The target is a BrnT family toxin from Alphaproteobacteria, or possibly one domain of it. The site is largely helical, running from E7 to S29, with additions from I52, E53, V55 and R75. It mixes charged side chains with hydrophobic ones such as I22, V25 and V26.

Target sequence: MDFEWDETKRLKNIKKHALDFIDAVVLFSNPHLTGLAKTIDAEERQLATGMIEDVCVNAVFTMRGSTIRIISMRRARDAEKQRYQKIFSS

The binder is an antibody Fv, with VH and VL each numbered sequentially along its own chain.

Starting design: VH: QVQLVQSGAEVKKPGSSVKVSCKASGYNIKFSLINWVRQAPGQGLEWMGRIFLYLGVTDYNGKFKGRVTITADKSTSTAYMELSSLRSEDTAVYYCARSRPLPSGLEYWGQGTLVTVSS VL: DIVMTQTPLSLPVTPGEPASISCRSSKSLVLSDGYTLLYWYLQKPGQSPQLLIYQVSNRFSGVPDRFSGSGSGTDFTLKISRVEAEDVGVYYCAQIDDVELTFGGGTKVEIK

Structure prediction before any mutation:
Amino acid sequence: MDFEWDETKRLKNIKKHALDFIDAVVLFSNPHLTGLAKTIDAEERQLATGMIEDVCVNAVFTMRGSTIRIISMRRARDAEKQRYQKIFSS
Amino acid sequence: QVQLVQSGAEVKKPGSSVKVSCKASGYNIKFSLINWVRQAPGQGLEWMGRIFLYLGVTDYNGKFKGRVTITADKSTSTAYMELSSLRSEDTAVYYCARSRPLPSGLEYWGQGTLVTVSS
Amino acid sequence: DIVMTQTPLSLPVTPGEPASISCRSSKSLVLSDGYTLLYWYLQKPGQSPQLLIYQVSNRFSGVPDRFSGSGSGTDFTLKISRVEAEDVGVYYCAQIDDVELTFGGGTKVEIK
């Protein structure tokens, strides 16, 4: 499973959210939910909700062939976390 | 638990290069970030850079850009730090240290590798 | 570049007494989401450094509860409620800005 991103956006995401795009591999290696977000410039964006360590995280991504392109990452809101927990109950 | 074992001490001449290894073992090691930190005699700690073992992504302290190269061998969970164009000021103990995904700090440290640069 | 300034440089203590170490950053360490990436390390004589405190106030696994961290913005403090002989060594604060880690200059705690 391969990943890519814009380096400027990676650094911006770290400053804003204390979440590094390199950690997306952990999210996608654990049980996670996916859904459609929106299409921008003919490119479908998707949302992933999963775990990095003990933190529930949302990632916005798109597929470039078999490569996952990370666009943004943030900690999940309460409703998103609850939806994740209902599906992957403790 | 997590263990980091470094290669042995080195004595080098000015202008040469040194390559220090750091083998990681233990629980959940594949998602480790291996950081390199040095300490000159009687001085404080200085971060040099890091590598994410799983992806091979590196980040460097700008002070060392151009002289330091950090690499990894995923199959052996081993990171390497190579410092080129050595000077006497590079005499230091070089540590590797592991951090986890999410900002965890440098949770586990290797034993250190003394590199002495003398003519 | 962020500068981390520690005071005092040397802190002689008597066992059983409290100790307090200050760390000041040249700019606020608070991120947009309210997180603060400020850490404390101890290097005992002849040993590698060890993590004590992560994200201002959280003790790392195995760290005794006599160690506590506090602070916000630019000013941070490590306290040892009752110093023990094993607590001697050099204490370093550190911060992460983007991906770069910066250490303070260190505070040497020693028995007087």

All structures and binding outcomes here are computed, and none has been measured. Each variant is compared with the template, the best design so far, which at first is the starting design.

Would VH Y54F count as an affinity-maturing mutation?

Prediction: No, affinity stays flat. In CDR-H2, Y54 rests against target V25, and phenylalanine does the same. The ring appears to supply the contact, with little help from the hydroxyl. The template keeps its tyrosine.

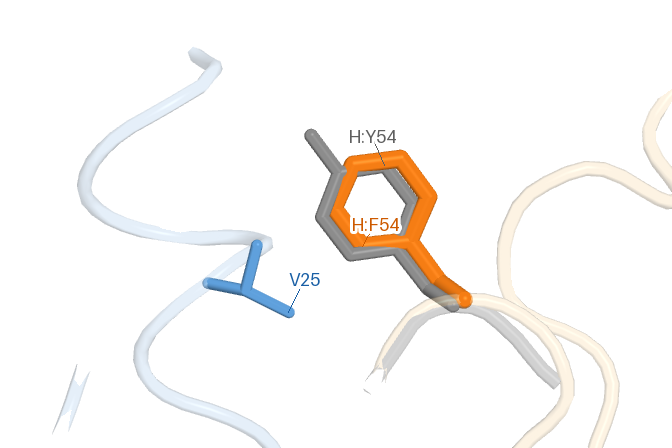
VH Y54F beside target V25, with the old side chain in gray, the new one in orange and the target in blue. In every panel, a dashed line is a polar contact in that particular model; some don't hold up in repeat predictions, and the text doesn't count them.

Does VH L102D raise binding?

Prediction: It doesn't; it lowers it sharply. L102, in CDR-H3, lies against target I52, E53 and V55, while its backbone hydrogen-bonds to target D23. The variant yields no reliable model of the complex, so its contacts are unknown. Aspartate would plausibly give up hydrophobic contact and bring a negative charge close to two acidic residues. Leucine stays.

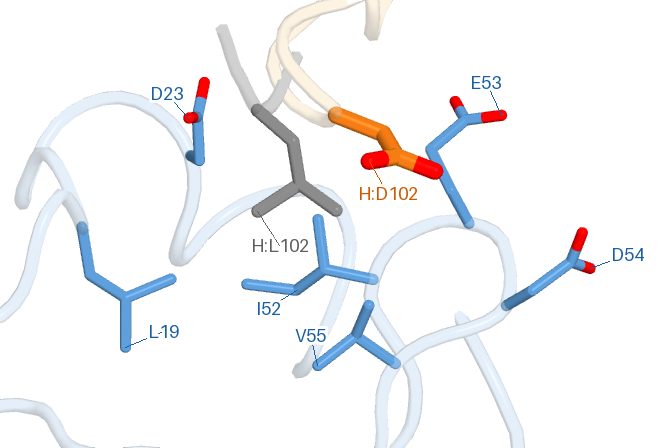
VH L102D, overlaid on the template's pose, with target L19, D23, I52, E53, D54 and V55.

Imagine a binder that differs from the template only by VH P101H. How would its affinity compare?

Prediction: Much lower affinity. The CDR-H3 proline sits against target D23 and V26, whereas histidine touches target I52 and E53. Next door, VH L102 loses its backbone hydrogen bond to D23 and its contact with E53. Proline restricts the backbone, so replacing it may unsettle the loop's fit. The mutation is dropped.

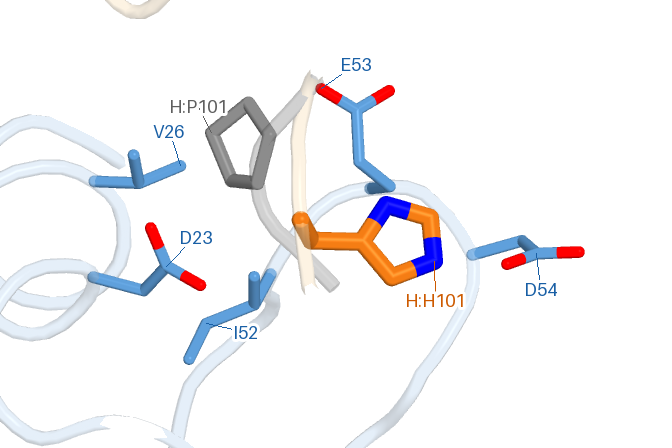
VH P101H with target D23, V26, I52, E53 and D54.

Does VL D98W disrupt association with the target?

Prediction: Yes, association is weakened. D98, in CDR-L3, lies against target K15 and forms a salt bridge with it. Tryptophan gives up the bridge but touches both K15 and target L11. The added hydrophobic contact brings no net benefit, and the large ring may be awkward to accommodate here. The template is unchanged.

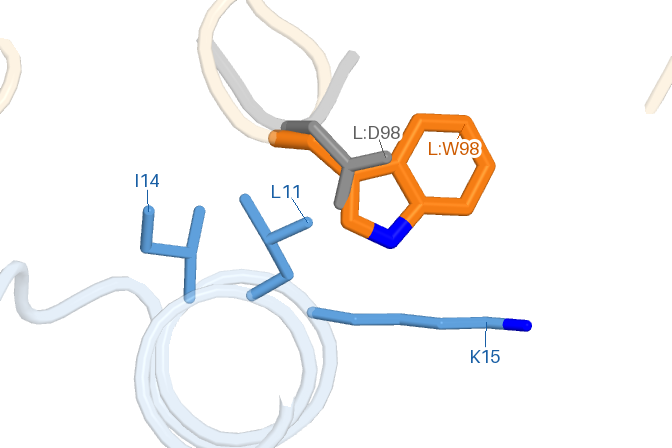
VL D98W with target L11, I14 and K15.

Does VH P101N weaken or strengthen the binder's grip?

Prediction: It weakens it, though less than histidine does. Asparagine keeps proline's contact with target D23 and reaches target I52 and E53, but leaves target V26. The backbone hydrogen bond from VH L102 disappears again. Small gains elsewhere, including VH L33 against target I22, do not seem to make up for the altered loop. Proline stays.

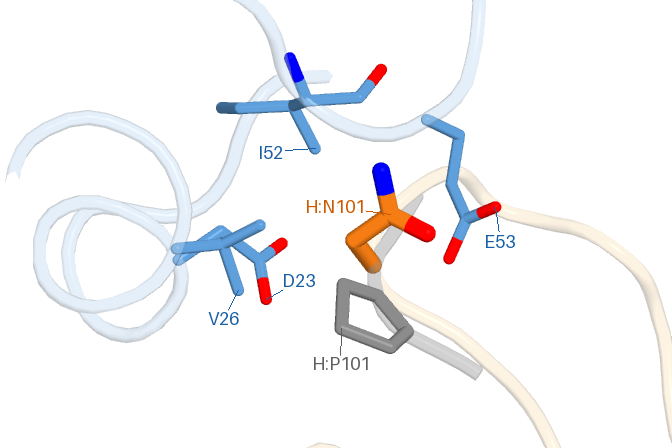
VH P101N with target D23, V26, I52 and E53.

Would VL D97Y mature the antibody's affinity?

Prediction: No, affinity is about the same. This CDR-L3 aspartate also forms a salt bridge with target K15, and tyrosine simply leans against that lysine. VL K27 is also no longer close to K15's like charge. Either these changes offset the lost bridge, or the bridge is worth little, as is common for exposed ion pairs. The mutation is not kept.

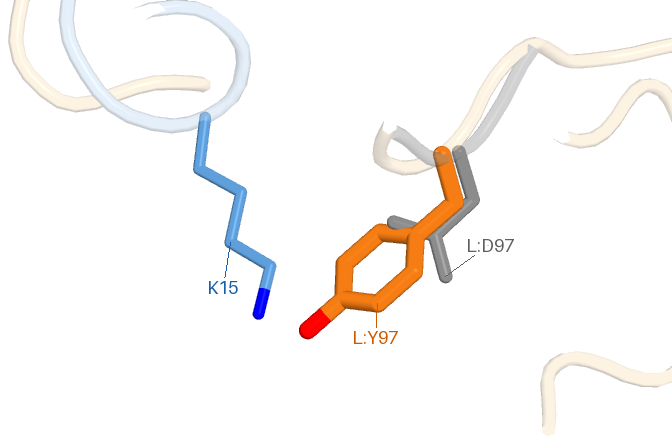
VL D97Y with target K15.

Does VH P101S increase binding?

Prediction: It doesn't; binding falls. Serine hydrogen-bonds to target D23 and touches target I22, but lacks proline's contact with target V26. VH L102 again loses its backbone bond to D23, and contacts shift in CDR-H1 and CDR-H2, with VH F31 leaving target V25. Even a small residue that makes its own hydrogen bond seems unable to replace proline's shape and rigidity, so P101 remains.

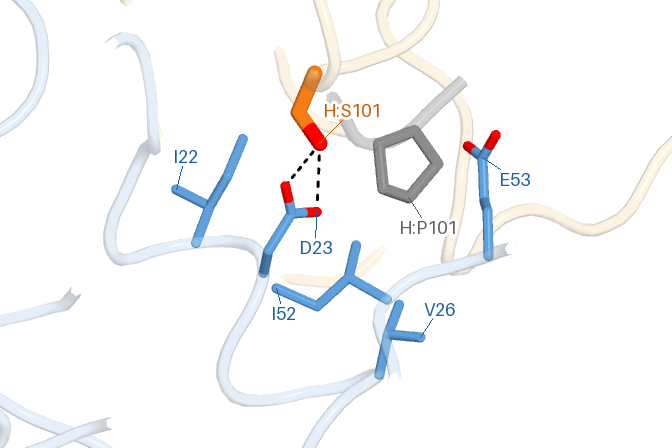
VH P101S with target I22, D23, V26, I52 and E53.

Suppose the only change to the template is VH R50W. What happens to affinity?

Prediction: It is far lower. R50, in CDR-H2, forms a salt bridge with target D20, despite lying near the positive charge of target R10. No trustworthy pose emerges with tryptophan. It would remove that repulsion, but also the bridge, and add a rigid ring among charged groups. Lost charge pairing, crowding or both could be responsible. Arginine is retained.

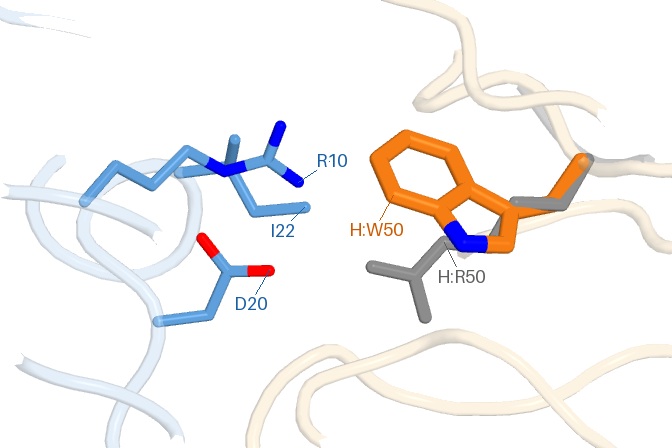
VH R50W, placed on the template's pose, with target R10, D20 and I22.

Does VH L33F interfere with association?

Prediction: No, association is essentially unaffected. L33, in CDR-H1, only grazes target I22, and phenylalanine makes fuller contact with it. Meanwhile VH L55 trades I22 for target V25, and VL Y35 picks up target A18. The ring fits, but it may mostly redistribute hydrophobic contact. The template stays as it is.

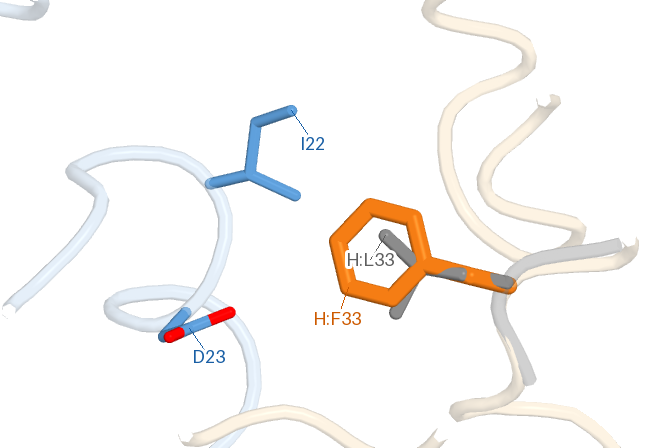
VH L33F with target I22 and D23.

Does VL D33T loosen or tighten the grip?

Prediction: Neither, the grip is about the same. In CDR-L1, D33 touches and hydrogen-bonds to target H17, and its backbone bonds to that of target K16. Threonine still touches H17 but makes neither bond. Neighboring VL S32 now hydrogen-bonds to the K16 backbone, which may compensate. Aspartate stays.

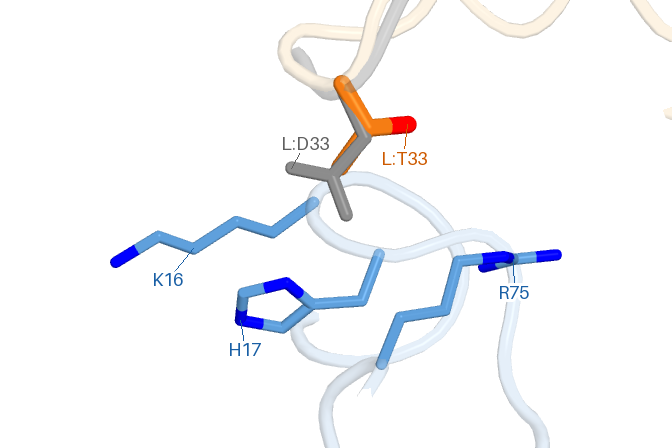
VL D33T with target K16, H17 and R75.

Is VL V99I an affinity-maturing change?

Prediction: No, affinity holds level. This CDR-L3 valine just brushes target R10, L11, I14 and D20. Isoleucine, one carbon larger, settles against L11 and I14. That is a chemically sensible match, and the contacts do not explain why it brings no gain. It is not carried forward.

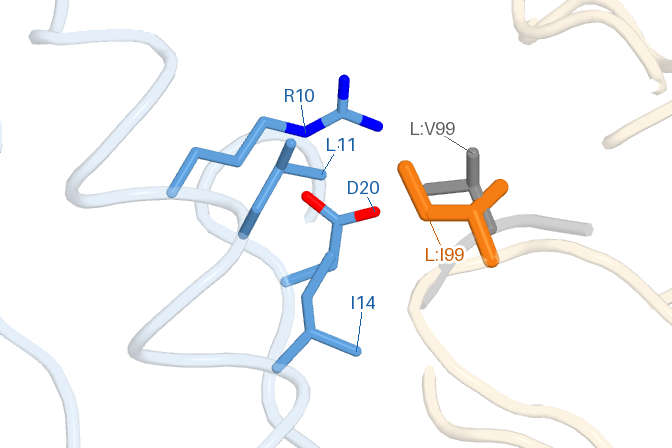
VL V99I with target R10, L11, I14 and D20.

Does VH P101E improve binding?

Prediction: It doesn't; binding drops steeply. Proline nestles against target D23 and V26, while the glutamate variant cannot be placed on the target with confidence. It probably suffers from losing proline's shape, as the other substitutions seem to, and it also brings negative charge toward target D23 and E53. The template keeps proline.

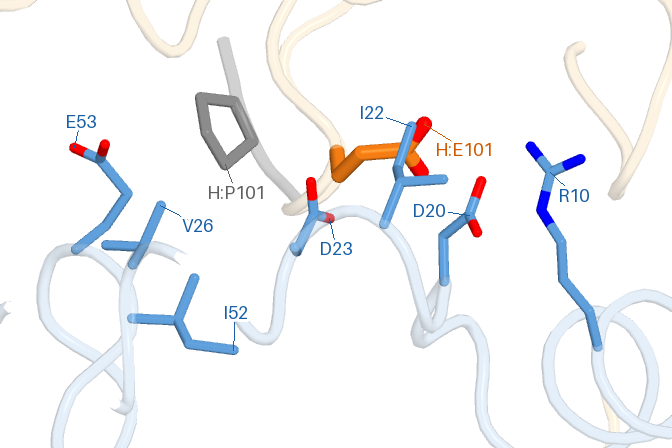
VH P101E, superimposed on the template's pose, with target R10, D20, I22, D23, V26, I52 and E53.

Picture the template with VL D98G alone. How would its affinity compare?

Prediction: Higher affinity. Glycine gives up aspartate's salt bridge and packing with target K15, and only skims K15 and target I14. VH L55 gains contact with target V25, and VL K27 is no longer near K15, but both also happen with D98W, so the contacts do not explain the gain. Since tryptophan and glycine both lose the bridge, size or backbone freedom probably separates their outcomes.

The VH L102 backbone bond to target D23 is lost here too, so its loss alone is unlikely to explain the P101 results. This variant becomes the template.

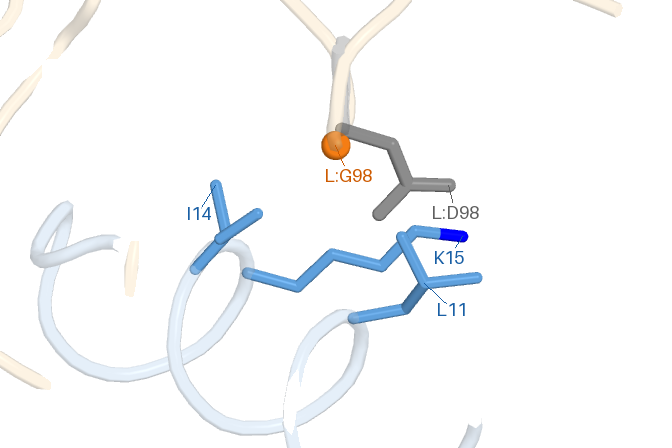
VL D98G with target L11, I14 and K15.

Does VH L33I disrupt association of this new template with the target?

Prediction: No, association is about as before. Leucine makes only glancing contact with target I22, and isoleucine just as lightly touches I22 and target D23. Moving the branch of an aliphatic side chain apparently adds too little to matter. The template keeps L33 along with VL G98.

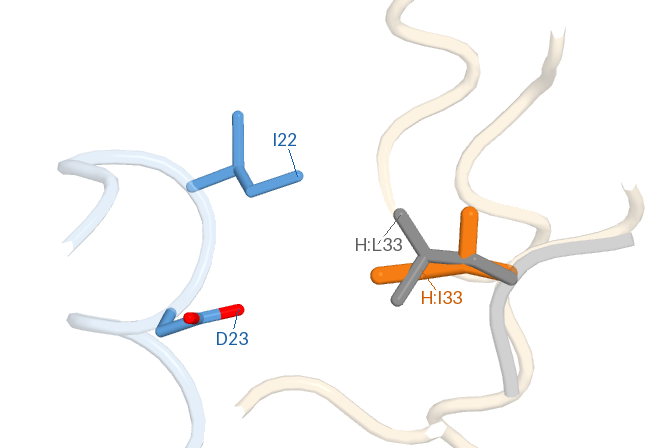
VH L33I with target I22 and D23.

Does VH L33Y weaken or strengthen the grip?

Prediction: It strengthens it. Where leucine hardly reaches target I22, tyrosine lies against both I22 and target D23 and hydrogen-bonds to D23. The VH L102 backbone bond to D23 returns, although VH L55 leaves I22. Phenylalanine made no difference here, which points to the hydroxyl as the useful addition, with the caveat that it was tried before VL D98G. The mutation joins the template.

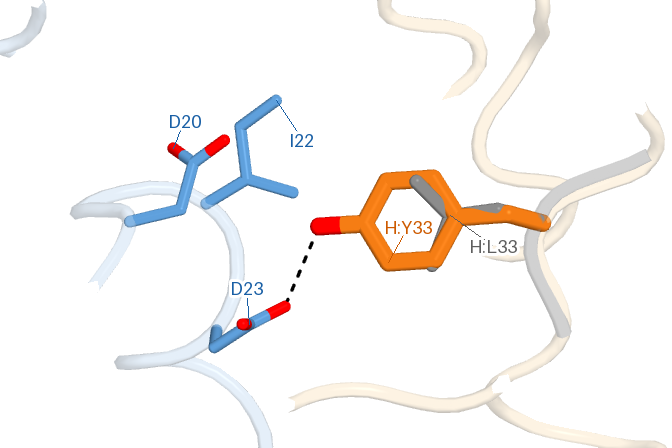
VH L33Y with target D20, I22 and D23.

The best design overall carries VH L33Y/VL D98G. It is predicted to bind far better than the starting design, and its interface is modelled with confidence.

Final design: VH: QVQLVQSGAEVKKPGSSVKVSCKASGYNIKFSYINWVRQAPGQGLEWMGRIFLYLGVTDYNGKFKGRVTITADKSTSTAYMELSSLRSEDTAVYYCARSRPLPSGLEYWGQGTLVTVSS VL: DIVMTQTPLSLPVTPGEPASISCRSSKSLVLSDGYTLLYWYLQKPGQSPQLLIYQVSNRFSGVPDRFSGSGSGTDFTLKISRVEAEDVGVYYCAQIDGVELTFGGGTKVEIK

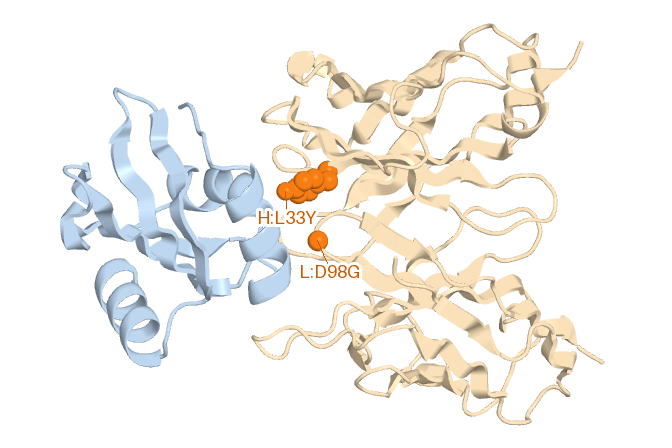
The whole final complex, with the target in pale blue, the binder in pale orange and the mutated positions as orange spheres.

So what does this target want from a binder? The predictions favor a close fit around target I22, D23 and V26, with proline at VH 101 and a tyrosine at VH 33 that can both pack and hydrogen-bond. They favor hydrophobic leucine at VH 102, against target I52 and V55, and arginine at VH 50, opposite target D20. Either tyrosine or phenylalanine at VH 54 serves against target V25. The model also has VH F31 and F52 covering that hydrophobic patch, and VH D59 and R100 pairing with target R10 and E53, though these positions are untested.

On the VL side, the predictions favor glycine at 98 and tolerate the changes tried at 33, 97 and 99. Neither salt bridge to target K15 appears essential on its own. They argue against replacing VH P101, putting acidic side chains at VH 101 or 102 near target D23 and E53, and introducing tryptophan at VH 50 or VL 98.